# Fitting a nanobody to a DOPA 4,5-dioxygenase family protein

This site on a DOPA 4,5-dioxygenase family protein from Acidocella sp. is mostly loops, with greasy side chains scattered among charged and polar ones. The chemical problem is to cover the greasy patches while giving polar groups partners to replace the water they lose. All structures and binding effects here are computational predictions, with no experimental measurements behind them.

Target sequence: MDCSDITSYHAHIYFRDEAERGRARDLREQIAARFCVQMGRWHDKPVGPHAAGMYQVAFEVALFARFVPWLMLNRQDLVVFLHPNTLMPRRDHETHAVWMGDRLPLCNLEQLDEKIEPNQREVVVPNVGPGVKWP

Starting nanobody: QVQLQESGGGLVQPGGSLRLSCAASGSDFIIERMGWYRQVPGKERELVATISDEGEPVFADSARGRFTISRGNAKNTVYLQMNNLKPEDTAVYYCWSLYWKFTTYTTWGQGTQVTVSS

Modelled complex:
Amino acid sequence: MDCSDITSYHAHIYFRDEAERGRARDLREQIAARFCVQMGRWHDKPVGPHAAGMYQVAFEVALFARFVPWLMLNRQDLVVFLHPNTLMPRRDHETHAVWMGDRLPLCNLEQLDEKIEPNQREVVVPNVGPGVKWP
Amino acid sequence: QVQLQESGGGLVQPGGSLRLSCAASGSDFIIERMGWYRQVPGKERELVATISDEGEPVFADSARGRFTISRGNAKNTVYLQMNNLKPEDTAVYYCWSLYWKFTTYTTWGQGTQVTVSS
């Protein structure tokens, strides 16, 4: 597979108790202040394959070299699940993925499609960050 | 896979208005964000406006103040009200959606032509 097969990335920021929940909220605000990303919903309960509370950060390929190293340095010991988005979502969550910190179990991965069509690939629409404007 | 169907395009004079509609269909999905991109021949698609399932909009600079975006009762329909249309708004308008089906995906409609000319 080639790097051009990657159209976006997801970072999932997990929190497992009240202390981590507080740090995750602070990290979310720091991300929103610095990076143009698509900030996902705050999930206090497990959703999809994720076994803990988390929020998703979707971002463009061009942002990888700025955002990912910043996250490595500033995640405040929170667990981060980082994966690319290709035409192979199941593999993206398994063999293509990277964990920062602990590795958490992923549930029900068979519910992810093995392959998707090109028109299903994510297009990132930043909703936070410098230069994102409201009406 | 989620399917999007646009409607409401057409020919309008400068200063006029149009309302675009888009409906999402399929099974086992939740729409997280819907909206509109537009494309002029020879250029890349550009954002016009999107709206979240919670009603949070995002607009391109060219649309702010002239366009409004809303979701229908079932939240699987999105509307773009375009006012004070200008010749530079002429484009094919594509419905776009971010949806959840165990993870997030996007999809596009087939497009509807909007033409602003006298």

Numbering runs sequentially along each chain, without an antibody scheme. Substitutions are always in the nanobody, and each variant is made from and compared with the template, the best design so far.

## 1. T104->G/Y105->F

In CDR3, T104 hydrogen-bonds to target E122 and Y105 to target D113. How does removing both hydroxyls affect the predicted favourability of binding?

It goes down. G104 makes no steady contact, while F105 rests against target I116. Lost polar pairing or a floppier loop may be responsible, but the two substitutions cannot be judged separately.

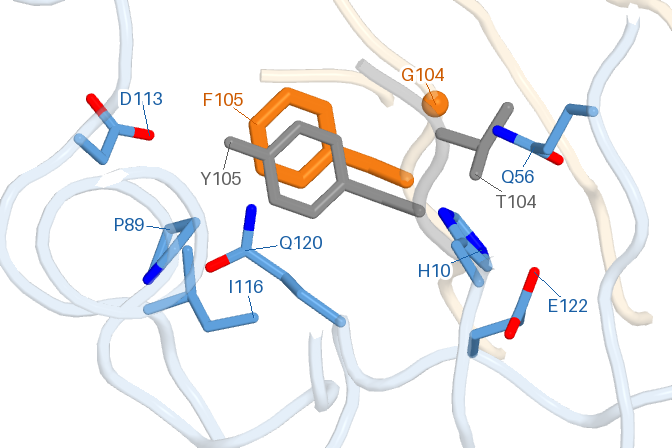
T104->G/Y105->F near target D113, I116 and E122, with old side chains gray, new ones orange and target residues blue. The close-ups each come from a single predicted structure, whose polar contacts are dashed; some don't hold up in repeat predictions, and the text doesn't count them.

## 2. W100->Y/Y105->R

W100, also in CDR3, lies against target V47, and Y105 bonds to target D113. Is this variant predicted to enhance affinity, reduce it or leave it alone?

It is predicted to reduce it. Y100 only grazes target G40, R41 and H43, and R105 brushes target Q111 without pairing with D113. T106 loses its backbone bond to target Q120, suggesting that the loop sits less well.

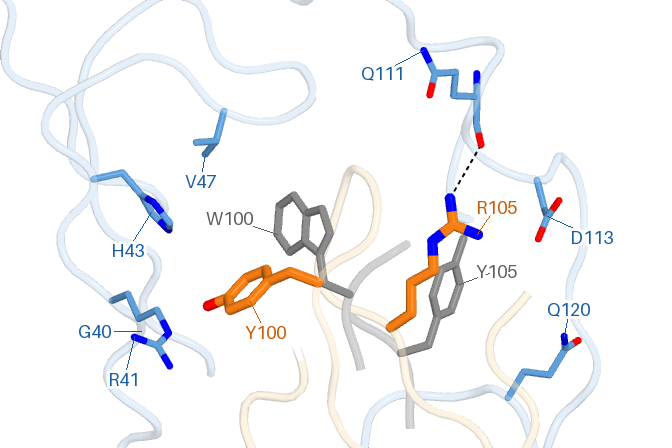
W100->Y/Y105->R near target R41, V47, Q111 and D113.

## 3. D28->G/E56->Y

D28 in CDR1 has no steady contact, while E56 in CDR2 leans on target W134. Is this variant a stronger predicted binder than the template?

Yes, and it becomes the template. Y56 packs against target P135, while G28 stays out of contact. Aromatic rings often suit proline, but the gain could also come indirectly from the glycine.

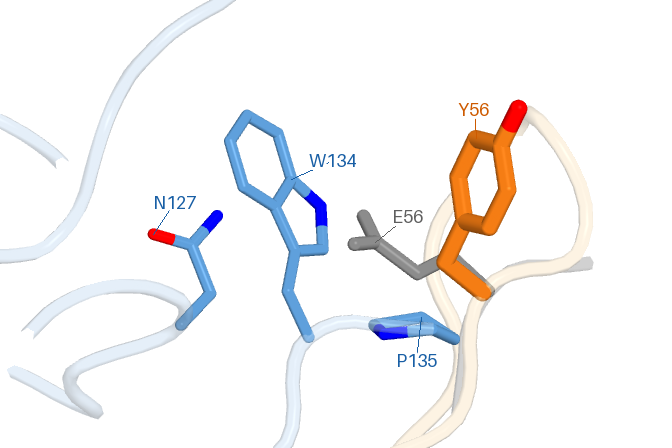
E56->Y near target N127, W134 and P135.

## 4. L98->Q/T104->N

In CDR3, L98 skims target Q38 and E122, and T104 now hydrogen-bonds to target H10 and E122. Are these two amides likely to strengthen binding?

Yes, the model favors them, and both are kept. Q98 hydrogen-bonds to target Q38, while N104 bonds to target Q56 and E122 and packs against H10. K101 also gains a salt bridge to target D113. Amides both donate and accept hydrogen bonds, which plausibly suits this polar patch.

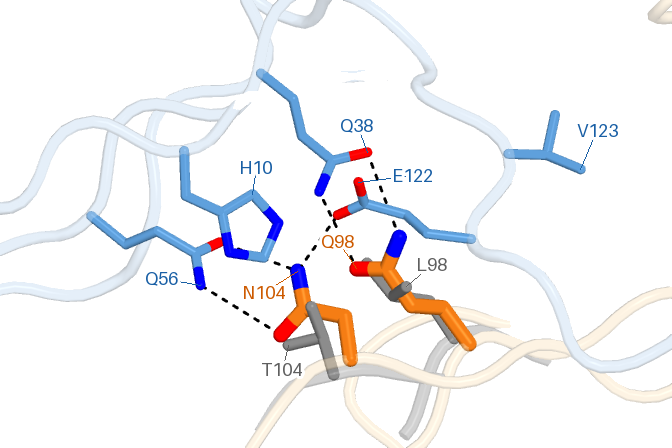
L98->Q/T104->N among target H10, Q38, Q56 and E122.

## 5. E54->G/N104->L

E54 in CDR2 forms a salt bridge with target R41, and N104 engages target H10, Q56 and E122. What happens to the computed favourability of binding?

It falls sharply. G54 loses contact, L104 hardly reaches target Q56, and the K101 salt bridge disappears. Binder E32 picks up target R41, apparently without compensating. Removing a charge pair and putting hydrocarbon among polar groups may both be costly.

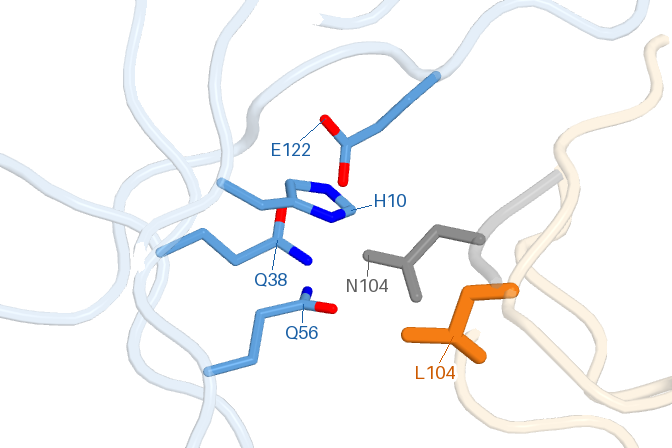
N104->L beside target H10, Q38, Q56 and E122.

## 6. Y56->E/P57->T/Y99->I

Y56 rests on target P135, neighbouring P57 has no steady contact, and Y99 in CDR3 brushes target Q120. How does this variant classify for predicted affinity?

It is affinity-enhancing and becomes the template. The restored E56 hydrogen-bonds to target N127, and Q98 gains a bond to the backbone of target V123, although N104 loses its bond to E122. Neither T57 nor I99 holds a contact, so any contribution may come through loop shape. The earlier gain evidently does not make tyrosine necessary at 56.

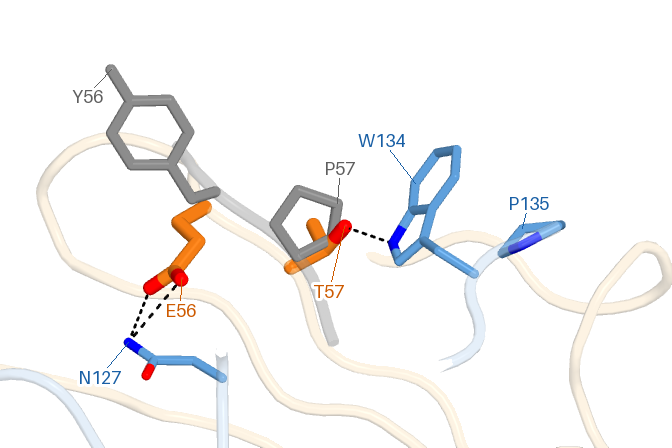
Y56->E/P57->T near target N127, W134 and P135.

## 7. Y105->P/T106->L

Y105 packs against target P89 and I116 and bonds to D113. T106 pairs backbone to backbone with target Q120 and bonds to the main chain of R121 and V123. Does this variant beat the template in predicted binding?

No, it is far weaker, and the model cannot place it reliably. Proline restricts the backbone and leucine lacks a hydroxyl, so either could upset this main-chain pairing.

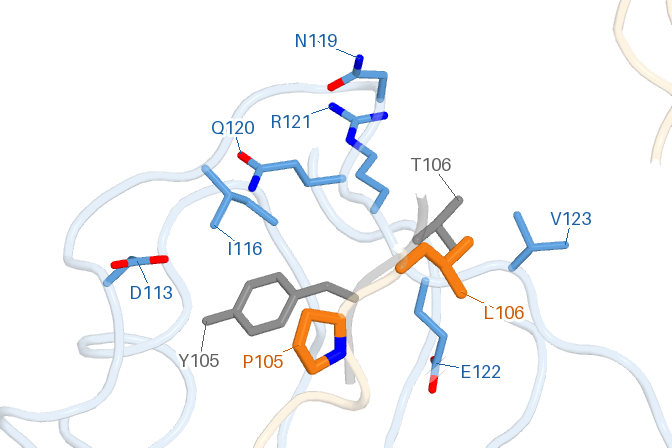
Y105->P/T106->L near target D113, I116, Q120, R121 and V123.

## 8. T50->H/W100->H

T50 in CDR2 just reaches target V125, while W100 covers target V47 and G48. Are two histidines likely to strengthen binding?

No, they are predicted to weaken it greatly. H50 packs against target V125, but H100 loses contact, and E56 and V58 both let go of target N127. Histidine may be too small and polar to replace tryptophan, and H50 may displace its CDR2 neighbours.

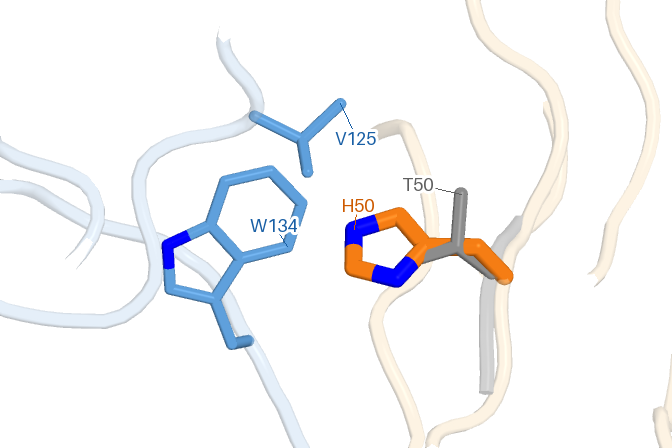
T50->H near target V125 and W134.

## 9. R33->W/Y105->L

R33 in CDR1 lies against target V125, and Y105 contacts target P89, D113 and I116. How does the predicted favourability of binding respond?

It is essentially unaffected, and the template stays. W33 grazes target Q38 and N127. L105 keeps the I116 packing without the D113 bond, while N104 regains its bond to target E122. The tyrosine hydroxyl thus looks dispensable, at least in this combination.

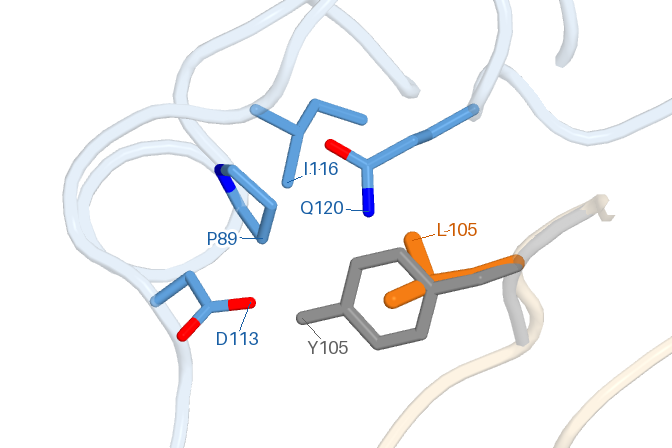
Y105->L near target P89, D113 and I116.

## 10. R33->T/F59->S

R33 touches target V125, whereas F59 in CDR2 has no steady contact in this template. Is the modelled effect enhancing, reducing or neutral?

It is affinity-reducing. Neither new residue holds a contact, framework Y37 leaves target V123, and E56 loses its bond to target N127. The smaller side chains may give neighbouring residues less support.

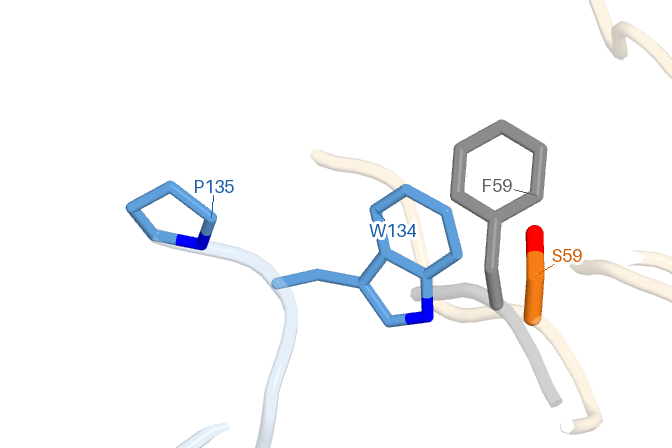
F59->S near target W134 and P135.

## 11. W96->R/T106->N

W96 in CDR3 covers target V123 and V125, and T106 bonds to the target backbone at Q120, R121 and V123. Is this variant expected to bind more strongly?

No, much more weakly, and no dependable binding geometry emerges. A charge is a poor match for two valines, and asparagine may not reproduce threonine's bonding geometry. Either could explain the loss.

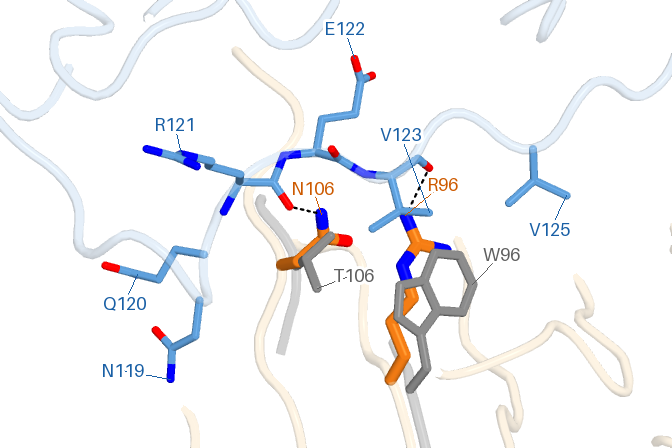
W96->R/T106->N near target Q120, R121, V123 and V125.

## 12. Q98->P/K101->R/T106->L

Q98 bonds to target Q38 and V123, K101 pairs with target D113, and T106 holds the target backbone. Is this trio likely to strengthen binding?

No, predicted binding is far weaker, with no trustworthy placement. Arginine preserves the charge, so suspicion falls more on the proline, which removes the amide, and on another replacement of T106.

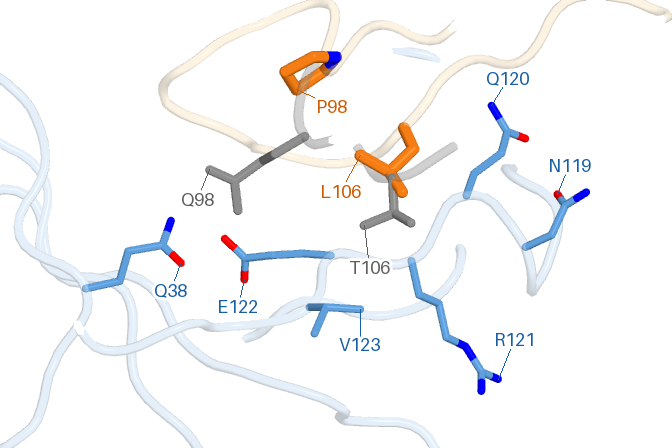
Q98->P/T106->L near target Q38, Q120, R121 and V123.

## 13. R33->M/F59->W

R33 packs against target V125, while F59 lacks a steady partner. Which way does the computed favourability of binding move?

It hardly moves, so the template stays. M33 brushes target Q38, and W59 reaches target P135. N104 gains a hydrogen bond while E56 and Q98 each lose one, so the changes may cancel. Position 33 does not appear to need a charge.

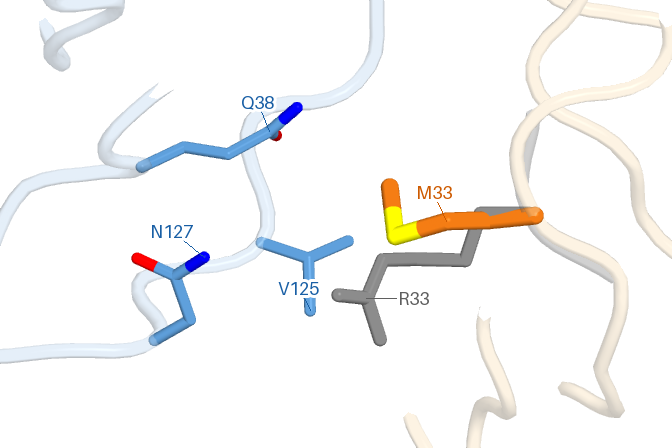
R33->M near target Q38, V125 and N127.

## 14. R33->H/F102->Q

R33 meets target V125, and F102 in CDR3 nestles among target G48, P49, N108, Q111 and L112. Where does this variant fall in predicted affinity?

It is affinity-reducing. H33 only skims target Q38. Q102 gains a hydrogen bond to target Q111 but loses P49 and N108, and W96 and Q98 lose contacts with target V123. One polar bond may not repay the ring's broad packing, though H33 could share the blame.

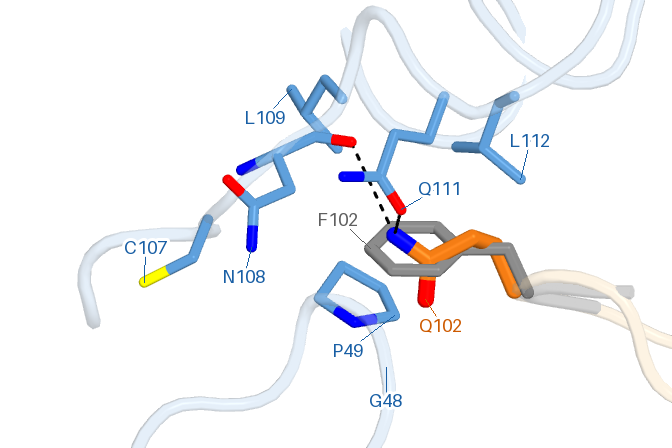
F102->Q among target G48, P49, N108, Q111 and L112.

## 15. E56->H/N104->R

E56 bonds to target N127, while N104 bonds to target Q56 and packs against H10 and E122. Is this a stronger predicted binder than the template?

No, it is weaker. H56 trades target N127 for P135. R104 keeps the Q56 bond and forms a salt bridge with E122, but leaves H10. The contacts do not clearly explain the decline, and a new salt bridge is no guarantee of improvement.

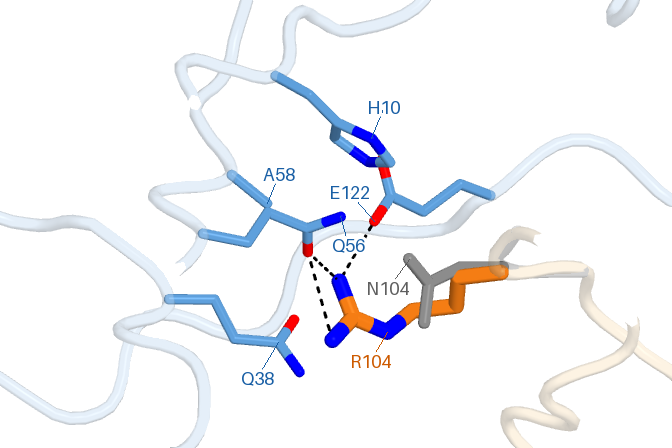
N104->R among target H10, Q56 and E122.

## Which design comes out best?

Variant 6 is best overall, with a confidently modelled interface and far better predicted binding than the start. It carries D28->G/P57->T/L98->Q/Y99->I/T104->N, with position 56 back at glutamate.

Final nanobody: QVQLQESGGGLVQPGGSLRLSCAASGSGFIIERMGWYRQVPGKERELVATISDEGETVFADSARGRFTISRGNAKNTVYLQMNNLKPEDTAVYYCWSQIWKFTNYTTWGQGTQVTVSS

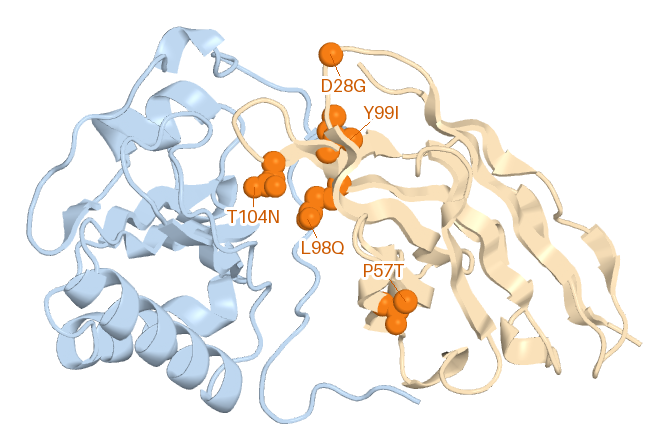
The final complex, with the target pale blue, the binder pale orange and side chains that differ from the start as orange spheres.

## What does this target want from a binder?

Every variant combines substitutions, so preferences at single positions are inferences. The predictions favor an interface carried mainly by CDR3, with aromatics covering the target's nonpolar patches: W96 on V123 and V125, W100 on V47 and G48, and F102 between P49 and L112. They also favor threonine at 106 against the target backbone, and amides at 98 and 104 facing target Q38 and Q56.

Around this core, the preferred model pairs binder D53 and E54 with target R41, K101 with target D113, and E56 with target N127. Positions 33, 59 and 105 tolerate some bulky hydrophobic replacements without a predicted gain.

The predictions argue against proline at 98 or 105, replacing T106, swapping the three core aromatics for more polar residues, shrinking 33 and 59 together, and putting glycine, leucine or arginine at 104.